# Shaping a nanobody against ribonuclease VapC

Target, bacterial ribonuclease VapC: MAQSFFDTNVILYLLGEGPKADRAETLLAQGGVISVQVLNEALVNCRRKAKMSHEEAGEFLGAIRALCETRPLTEGTHDIGRALGTRYGFSVYDSMIVAAALEAGCETLWSEDMHDGLLVEGRLRIVNPFRPG

Starting binder, a 118-residue nanobody: EVQLVESGGGLVQAGGSLRLSCAASGFTSIILKSGWYRQAPGKQRVVVASIGIDGGTYYPDSVKGRFTISRDNAKNTVYLQMNSLKPEDTAVYYCAKRPLSSIIEYHWGQGTQVTVSS

The predicted pose of the binder on its target:
Amino acid sequence: MAQSFFDTNVILYLLGEGPKADRAETLLAQGGVISVQVLNEALVNCRRKAKMSHEEAGEFLGAIRALCETRPLTEGTHDIGRALGTRYGFSVYDSMIVAAALEAGCETLWSEDMHDGLLVEGRLRIVNPFRPG
Amino acid sequence: EVQLVESGGGLVQAGGSLRLSCAASGFTSIILKSGWYRQAPGKQRVVVASIGIDGGTYYPDSVKGRFTISRDNAKNTVYLQMNSLKPEDTAVYYCAKRPLSSIIEYHWGQGTQVTVSS
């Protein structure tokens, strides 16, 4: 199984077009891990930004769930996320995504909006997949 | 059975315009992306316009400002308006669509020839 975790914005690039969408397609075709939080954030964006109906958003998220392993959020996830927020200065939602990636045993977190190259807890590297080169 | 049928191709003089249409049938899922690609003899098929479910569009620099993609969801049809055509636009133009149910798989039409004479 893939050892990569996808941040919400990587998933959302599938809704549009261009080089970032093409890159996201390539990454997701390899499979990976997401959390329920990623699904929830994607749902909000499908509805509000992309103006998709609940049925359309459900179909899109269903396809994402077919490509990815989805992990639950637990009180343990929350506790780890709060500690990461304190240590690294992540926003609340970012800290919870990083916590879920760590709990899943992922080695890579694909994210455009976090600190590219950061090695979290010696185990999880945050990588911006959209950087040139 | 999914089918994509392009129409509107033909011979046109440089500086002219053409409008391509792509009628789709047989999709049971909502369309994630629709696009137009072209392939000149001896070259790779390349994107010239695309539109995502969120309405966002993409055009490479070679056609930006001259080509416009649009869609009519009620008719399951996507269009490419091509203005200010140049001889280098000569190619077979293909319609492509990607449904939500298969978000990494494209379906292709048979193509329509566009020839721009100098």

The target site combines a nonpolar surface, including L14, L15, L28, M52, F60 and L67, with the acidic residues E17, E25, E56 and E59. Most of it is helical, although G16, E17, K51 and M52 lie in loops. Numbering runs sequentially along each chain and follows no antibody scheme.

None of these binders has been made or assayed, and all structures and outcomes are computed. Each candidate carries one change and is compared with the incumbent, the best design so far. The starting design cannot be placed reliably on the target.

## CDR2 and the target surface around L15 and E17

What happens with I53→T in the binder's CDR2?

Prediction: This change is expected to diminish binding, so the starting design stays. Threonine is smaller and more polar than isoleucine, but neither design has a dependable pose, and contacts cannot explain the difference.

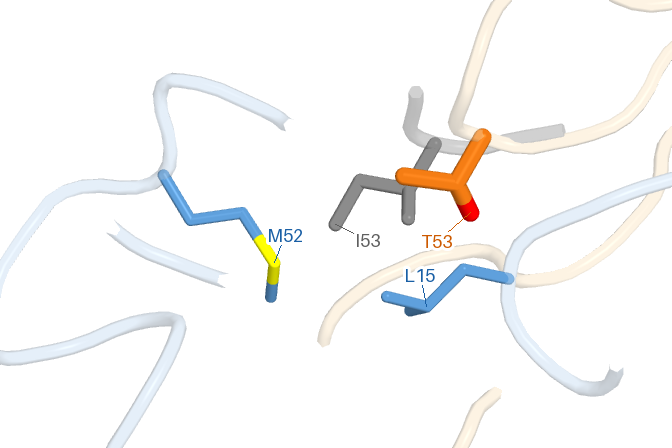
Binder change I53→T near target L15 and M52, with the old side chain gray, the new one orange and target residues blue. Throughout, dashed lines are the polar contacts of just the one model drawn; the text counts only contacts that most of the models share.

How does I53→Y fare at the same position?

Prediction: Tyrosine is predicted to boost binding, and this candidate becomes the incumbent. The binder now takes a defined pose. Y53 makes a backbone-to-backbone hydrogen bond with target L15, rests against target A50 and M52, and hydrogen-bonds to target E56. A ring tipped with a hydroxyl plausibly suits this spot, where nonpolar surface adjoins a carboxylate.

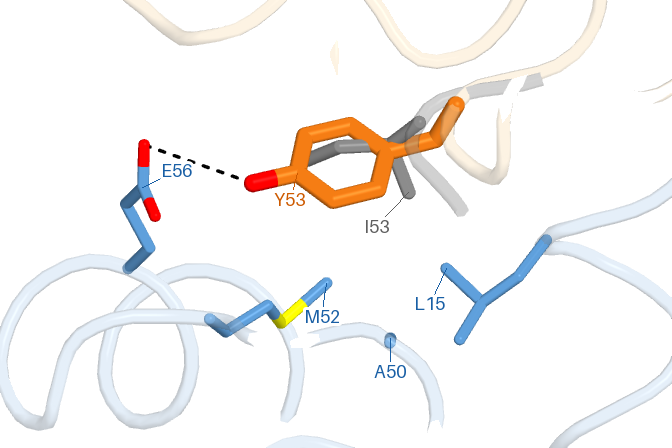
Binder change I53→Y with target L15, A50, M52 and E56.

What does G52→A do, one residue earlier in CDR2?

Prediction: The change is computed to boost binding and is carried forward with Y53. Glycine only grazes target L15 and E17, whereas alanine sits against target G16 and E17. Its methyl group may fill a small gap and steady the backbone, apparently outweighing the loss of contact between binder L32 and target F60.

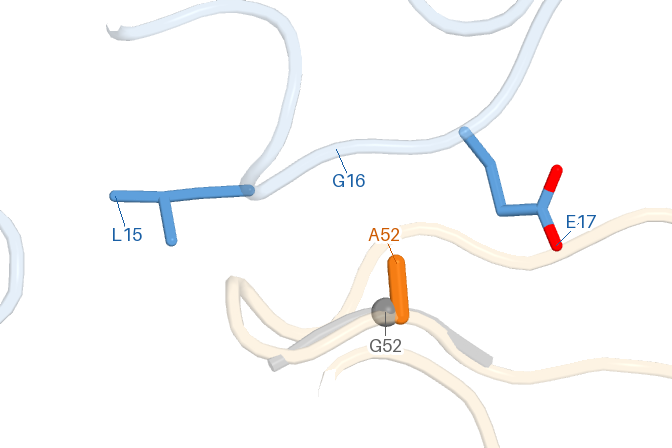
Binder change G52→A with target L15, G16 and E17.

Does S50→K in CDR2 make a difference?

Prediction: Modelled binding is essentially unchanged, and the incumbent keeps S50. Serine hydrogen-bonds to target E17, while lysine lies against E17 and forms salt bridges with it and target D22. Binder I103 gains contact with target I64, but binder L100 loses target E59. The salt bridges may only repay the cost of desolvating and immobilizing a long, charged side chain.

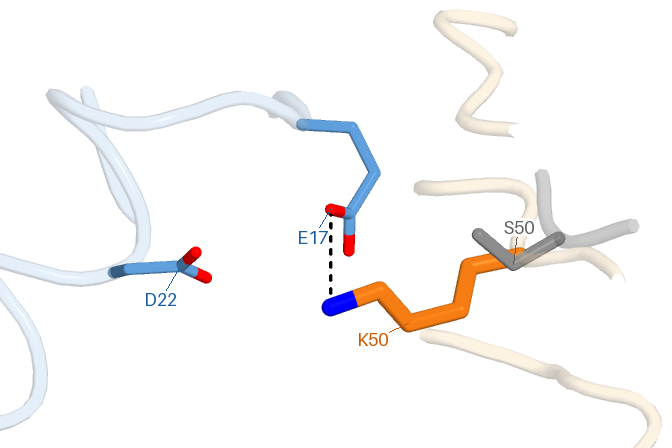
Binder change S50→K with target E17 and D22.

What follows from A52→R in CDR2?

Prediction: Arginine is predicted to diminish binding sharply. Alanine's fit against target G16 and E17 gives way to a complex with no reliable arrangement. Although E17 offers an opposite charge, there is probably too little room for arginine.

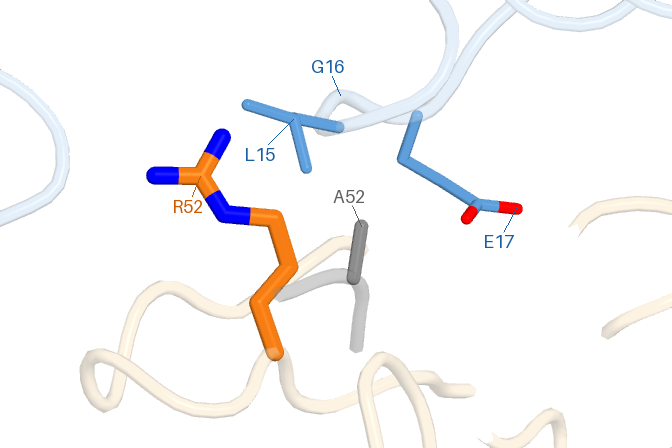
Binder change A52→R with target L15, G16 and E17.

## CDR3 and target E25

How does the binder respond to R98→P in CDR3?

Prediction: Binding is expected to diminish greatly. R98 forms a salt bridge with target E25, whereas proline makes no lasting target contact and may also distort the loop. Elsewhere, binder L32 picks up target F60 and binder L100 loses target E59.

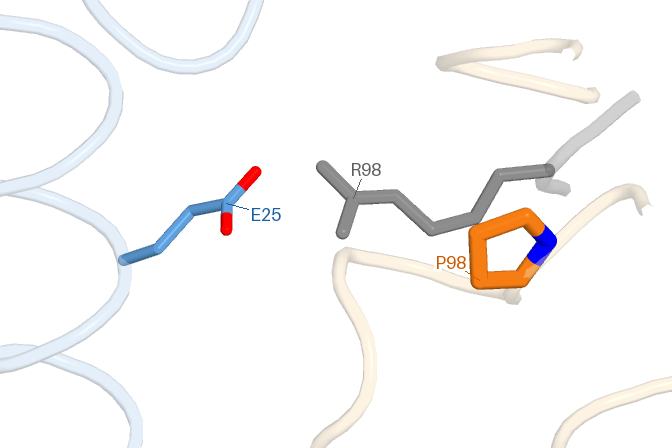
Binder change R98→P with target E25.

And what about R98→H?

Prediction: Histidine is predicted to diminish binding, so R98 stays. The salt bridge to target E25 dwindles to a glancing contact. Shorter and mostly uncharged at neutral pH, histidine seems a poor substitute for arginine opposite this glutamate.

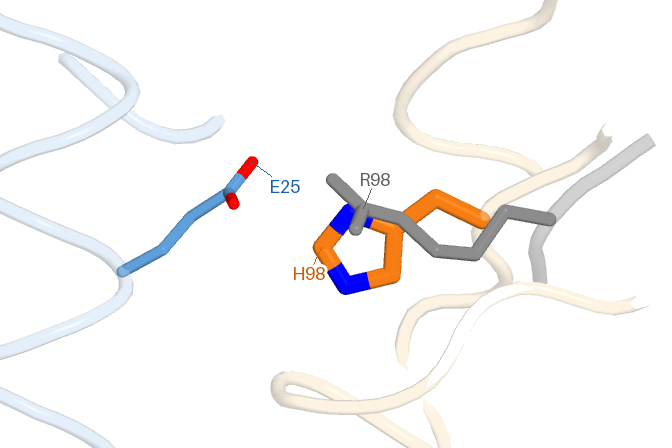
Binder change R98→H with target E25.

## CDR1 and CDR2 around target L15

What is the effect of Y53→W in CDR2?

Prediction: In the model, this change diminishes binding. Tryptophan lies against target A50, M52 and E56 and hydrogen-bonds to the backbone of A50, but lacks tyrosine's hydrogen bonds to target L15 and E56. Binder K33 trades its salt bridge with target E17 for a hydrogen bond to the target L14 backbone, and binder D54 lets go of L15. The larger ring may displace CDR2, at a cost that new contacts from binder I103 to target F60 and I64 do not cover.

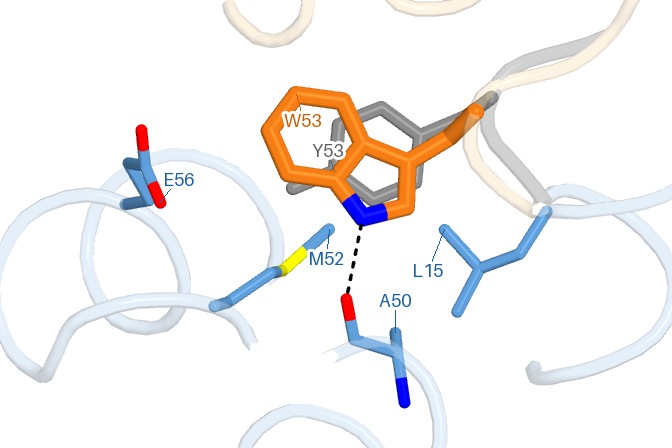
Binder change Y53→W with target L15, A50, M52 and E56.

How does L32→F in CDR1 compare with the incumbent?

Prediction: It is expected to diminish binding markedly. Leucine just brushes target L14 and L15, and phenylalanine, despite its size, holds no consistent contact. Binder I30 and I31 gain contacts with target E55 and E56 respectively, while binder K33 stops packing against target E17. This suggests that the loop shifts to accommodate the ring.

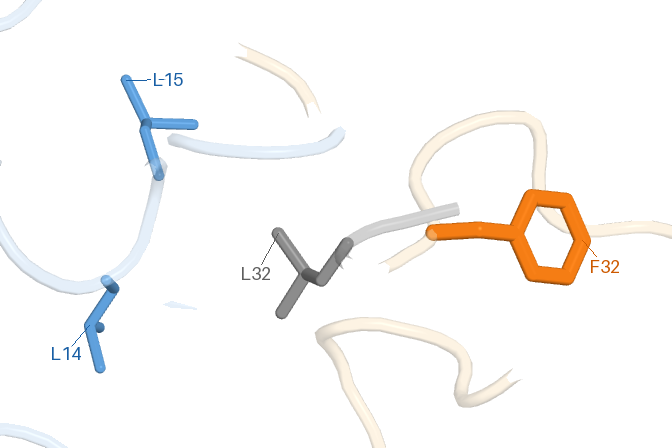
Binder change L32→F with target L14 and L15.

What comes of A52→Q in CDR2?

Prediction: Glutamine is predicted to diminish binding severely. The contacts with target G16 and E17 are again replaced by an uncertain pose. Since neutral glutamine and charged arginine behave alike here, size is the likelier cause.

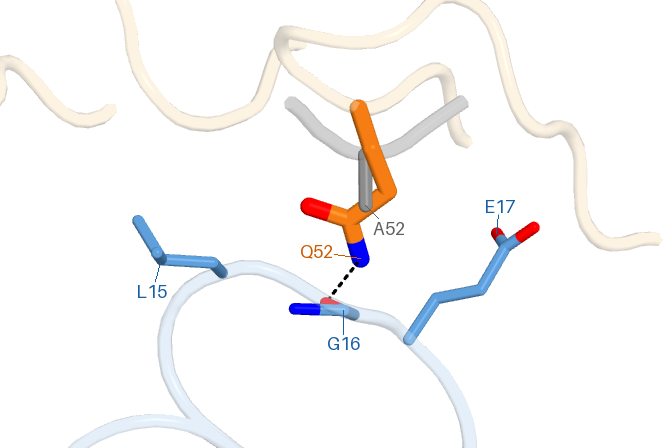
Binder change A52→Q with target L15, G16 and E17.

Where does a candidate with Y53→V in CDR2 stand?

Prediction: Its computed binding is greatly diminished. Valine still touches target L15, but the backbone hydrogen bond there is gone, as are the packing against target M52 and the hydrogen bond to target E56. Valine, isoleucine and threonine all branch close to the backbone and probably lack the reach of tyrosine.

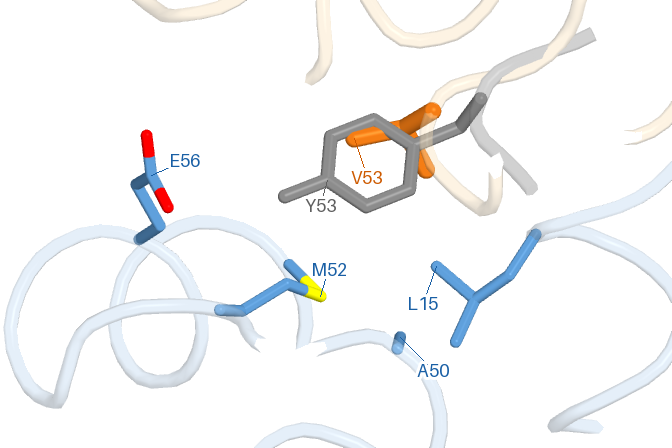
Binder change Y53→V with target L15, A50, M52 and E56.

What does the neighbouring change D54→L bring?

Prediction: Leucine is expected to diminish binding. Like aspartate, it rests on target L15 and shares a backbone hydrogen bond with it, and it also reaches target A50. These contacts do not explain the decline.

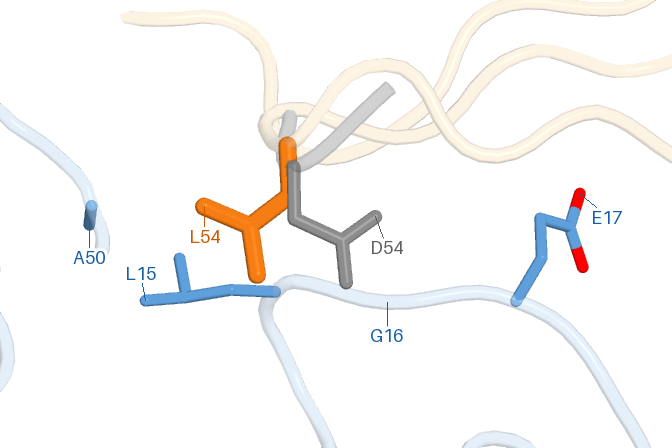
Binder change D54→L with target L15, G16, E17 and A50.

Back in CDR1, how does L32→V fare?

Prediction: This candidate shows strongly diminished binding in the model. Valine settles against target L15, which leucine only skims, and binder Y58, I103 and I104 gain contacts with target G18, F60 and L67 respectively. However, binder K33 loses its salt bridge to target E17, and binder D54 loses its backbone hydrogen bond and packing with L15. With both a larger and a smaller replacement faring badly, leucine may serve mainly to position its neighbours.

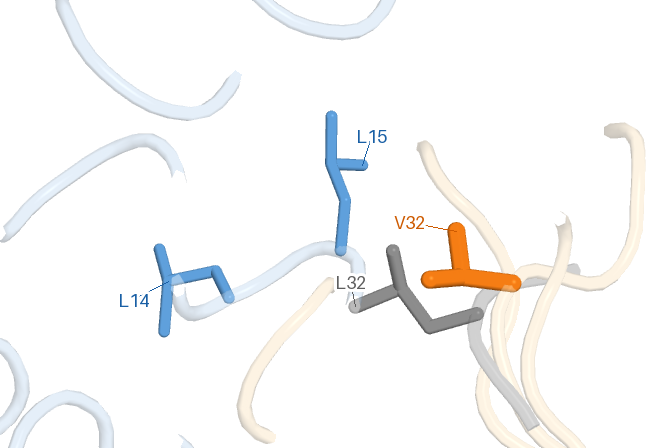
Binder change L32→V with target L14 and L15.

## CDR3 and CDR1 along the target helices

What happens with R98→E in CDR3?

Prediction: Reversing the charge is predicted to diminish binding steeply. Arginine pairs with target E25, but the glutamate candidate cannot be placed with confidence, plausibly because the two acids repel. Proline, histidine and glutamate all lack arginine's long, positively charged side chain, which likely accounts for their shared decline.

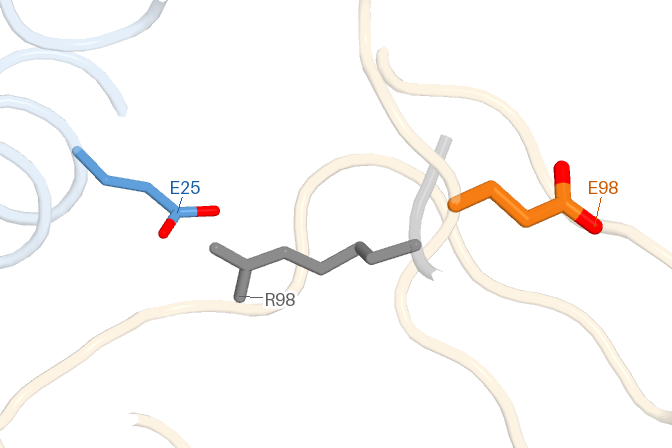
Binder change R98→E with target E25.

What is the result of I30→G in CDR1?

Prediction: Glycine is expected to boost binding substantially, and it joins A52 and Y53 in the incumbent. Isoleucine leans on target E56, whereas glycine hydrogen-bonds through its backbone to target E59. Binder Y53 adds packing against target A50 and E56, and binder L100 exchanges target E59 for M52, though binder K33 loses its salt bridge to target E25. Removing a greasy side chain from this acidic stretch may let the backbone approach more closely.

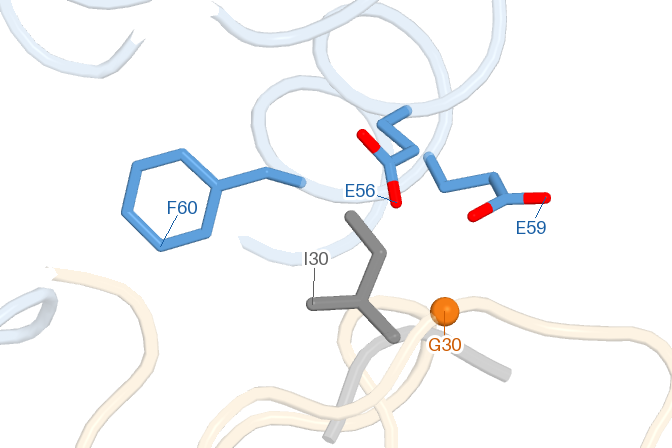
Binder change I30→G with target E56, E59 and F60.

How does I104→F in CDR3 affect the design?

Prediction: Phenylalanine is predicted to boost binding, making this candidate the incumbent. Isoleucine meets only target A29, while the ring spreads across target E25, L28, A29 and L67. The salt bridge from binder K33 to E25 also returns. Binder Y53 loses target A50 and binder I103 loses target A63 and I64, but broader cover of this largely nonpolar patch appears worth the trade.

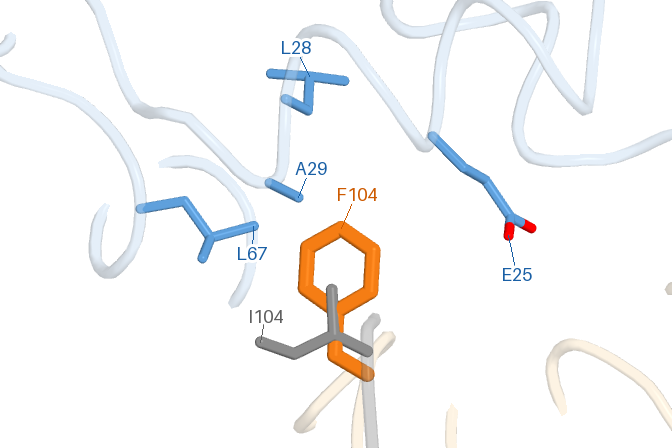
Binder change I104→F with target E25, L28, A29 and L67.

What does L100→E do in the same loop?

Prediction: Computed binding diminishes heavily, and L100 is retained. Leucine nestles against target M52, E56 and F60. Glutamate keeps the latter two but loses M52 and brings its negative charge close to E56. Binder G30 also loses its hydrogen bond to target E59. Repulsion and the cost of burying a charge probably outweigh new packing by binder S29, L32 and Y53 against target E59, F60 and A50 respectively.

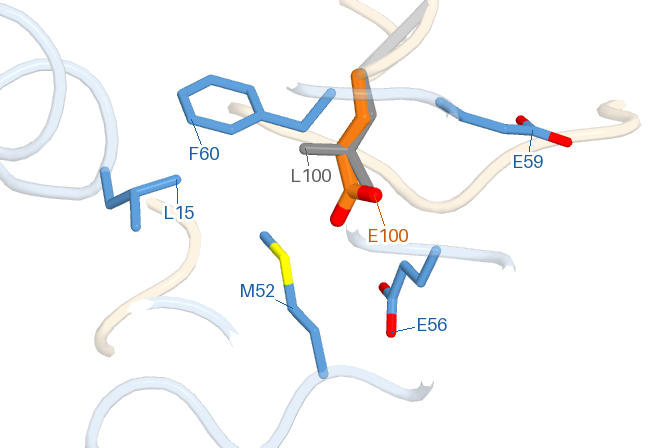
Binder change L100→E with target L15, M52, E56, E59 and F60.

## The whole interface

The best design overall combines I30→G, G52→A, I53→Y and I104→F. Together, these changes are predicted to boost binding greatly over the start, and the interface is modelled with confidence.

Final binder: EVQLVESGGGLVQAGGSLRLSCAASGFTSGILKSGWYRQAPGKQRVVVASIAYDGGTYYPDSVKGRFTISRDNAKNTVYLQMNSLKPEDTAVYYCAKRPLSSIFEYHWGQGTQVTVSS

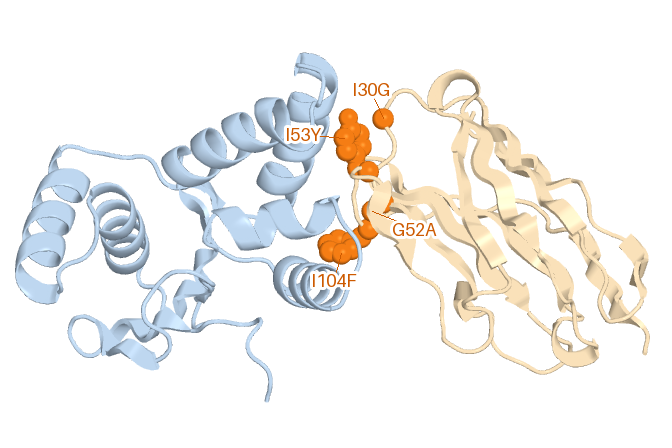
The final complex, with the target pale blue, the binder pale orange and side chains that differ from the start as orange spheres.

Along target L15 to E17, the predictions favor a closely fitting CDR2. Binder position 52 does best with alanine, and position 53 with tyrosine, which spans target M52 and E56. Binder Y53 and D54 both make backbone hydrogen bonds to target L15, with aspartate preferred over leucine at 54. Binder K33, S50 and Y58 gather around target E17, and leucine at binder position 32 rests on target L15.

On the helices, the predictions favor polar partners for the acids and hydrophobic cover for the nonpolar surface. Binder R98 and K33 supply positive charge to target E25, while binder S29 and the backbone of G30 hydrogen-bond to target E59. Binder L100, I103 and the aromatic F104 cover the surface that includes target M52, F60, L67 and L28.

In the binder, the predictions argue against long side chains at 52, short branched ones or tryptophan at 53, resizing L32, keeping isoleucine at 30, removing the positive charge at 98 and placing an acid at 100. Extra contacts alone do not guarantee better predicted binding, so each gain should be weighed against what it displaces.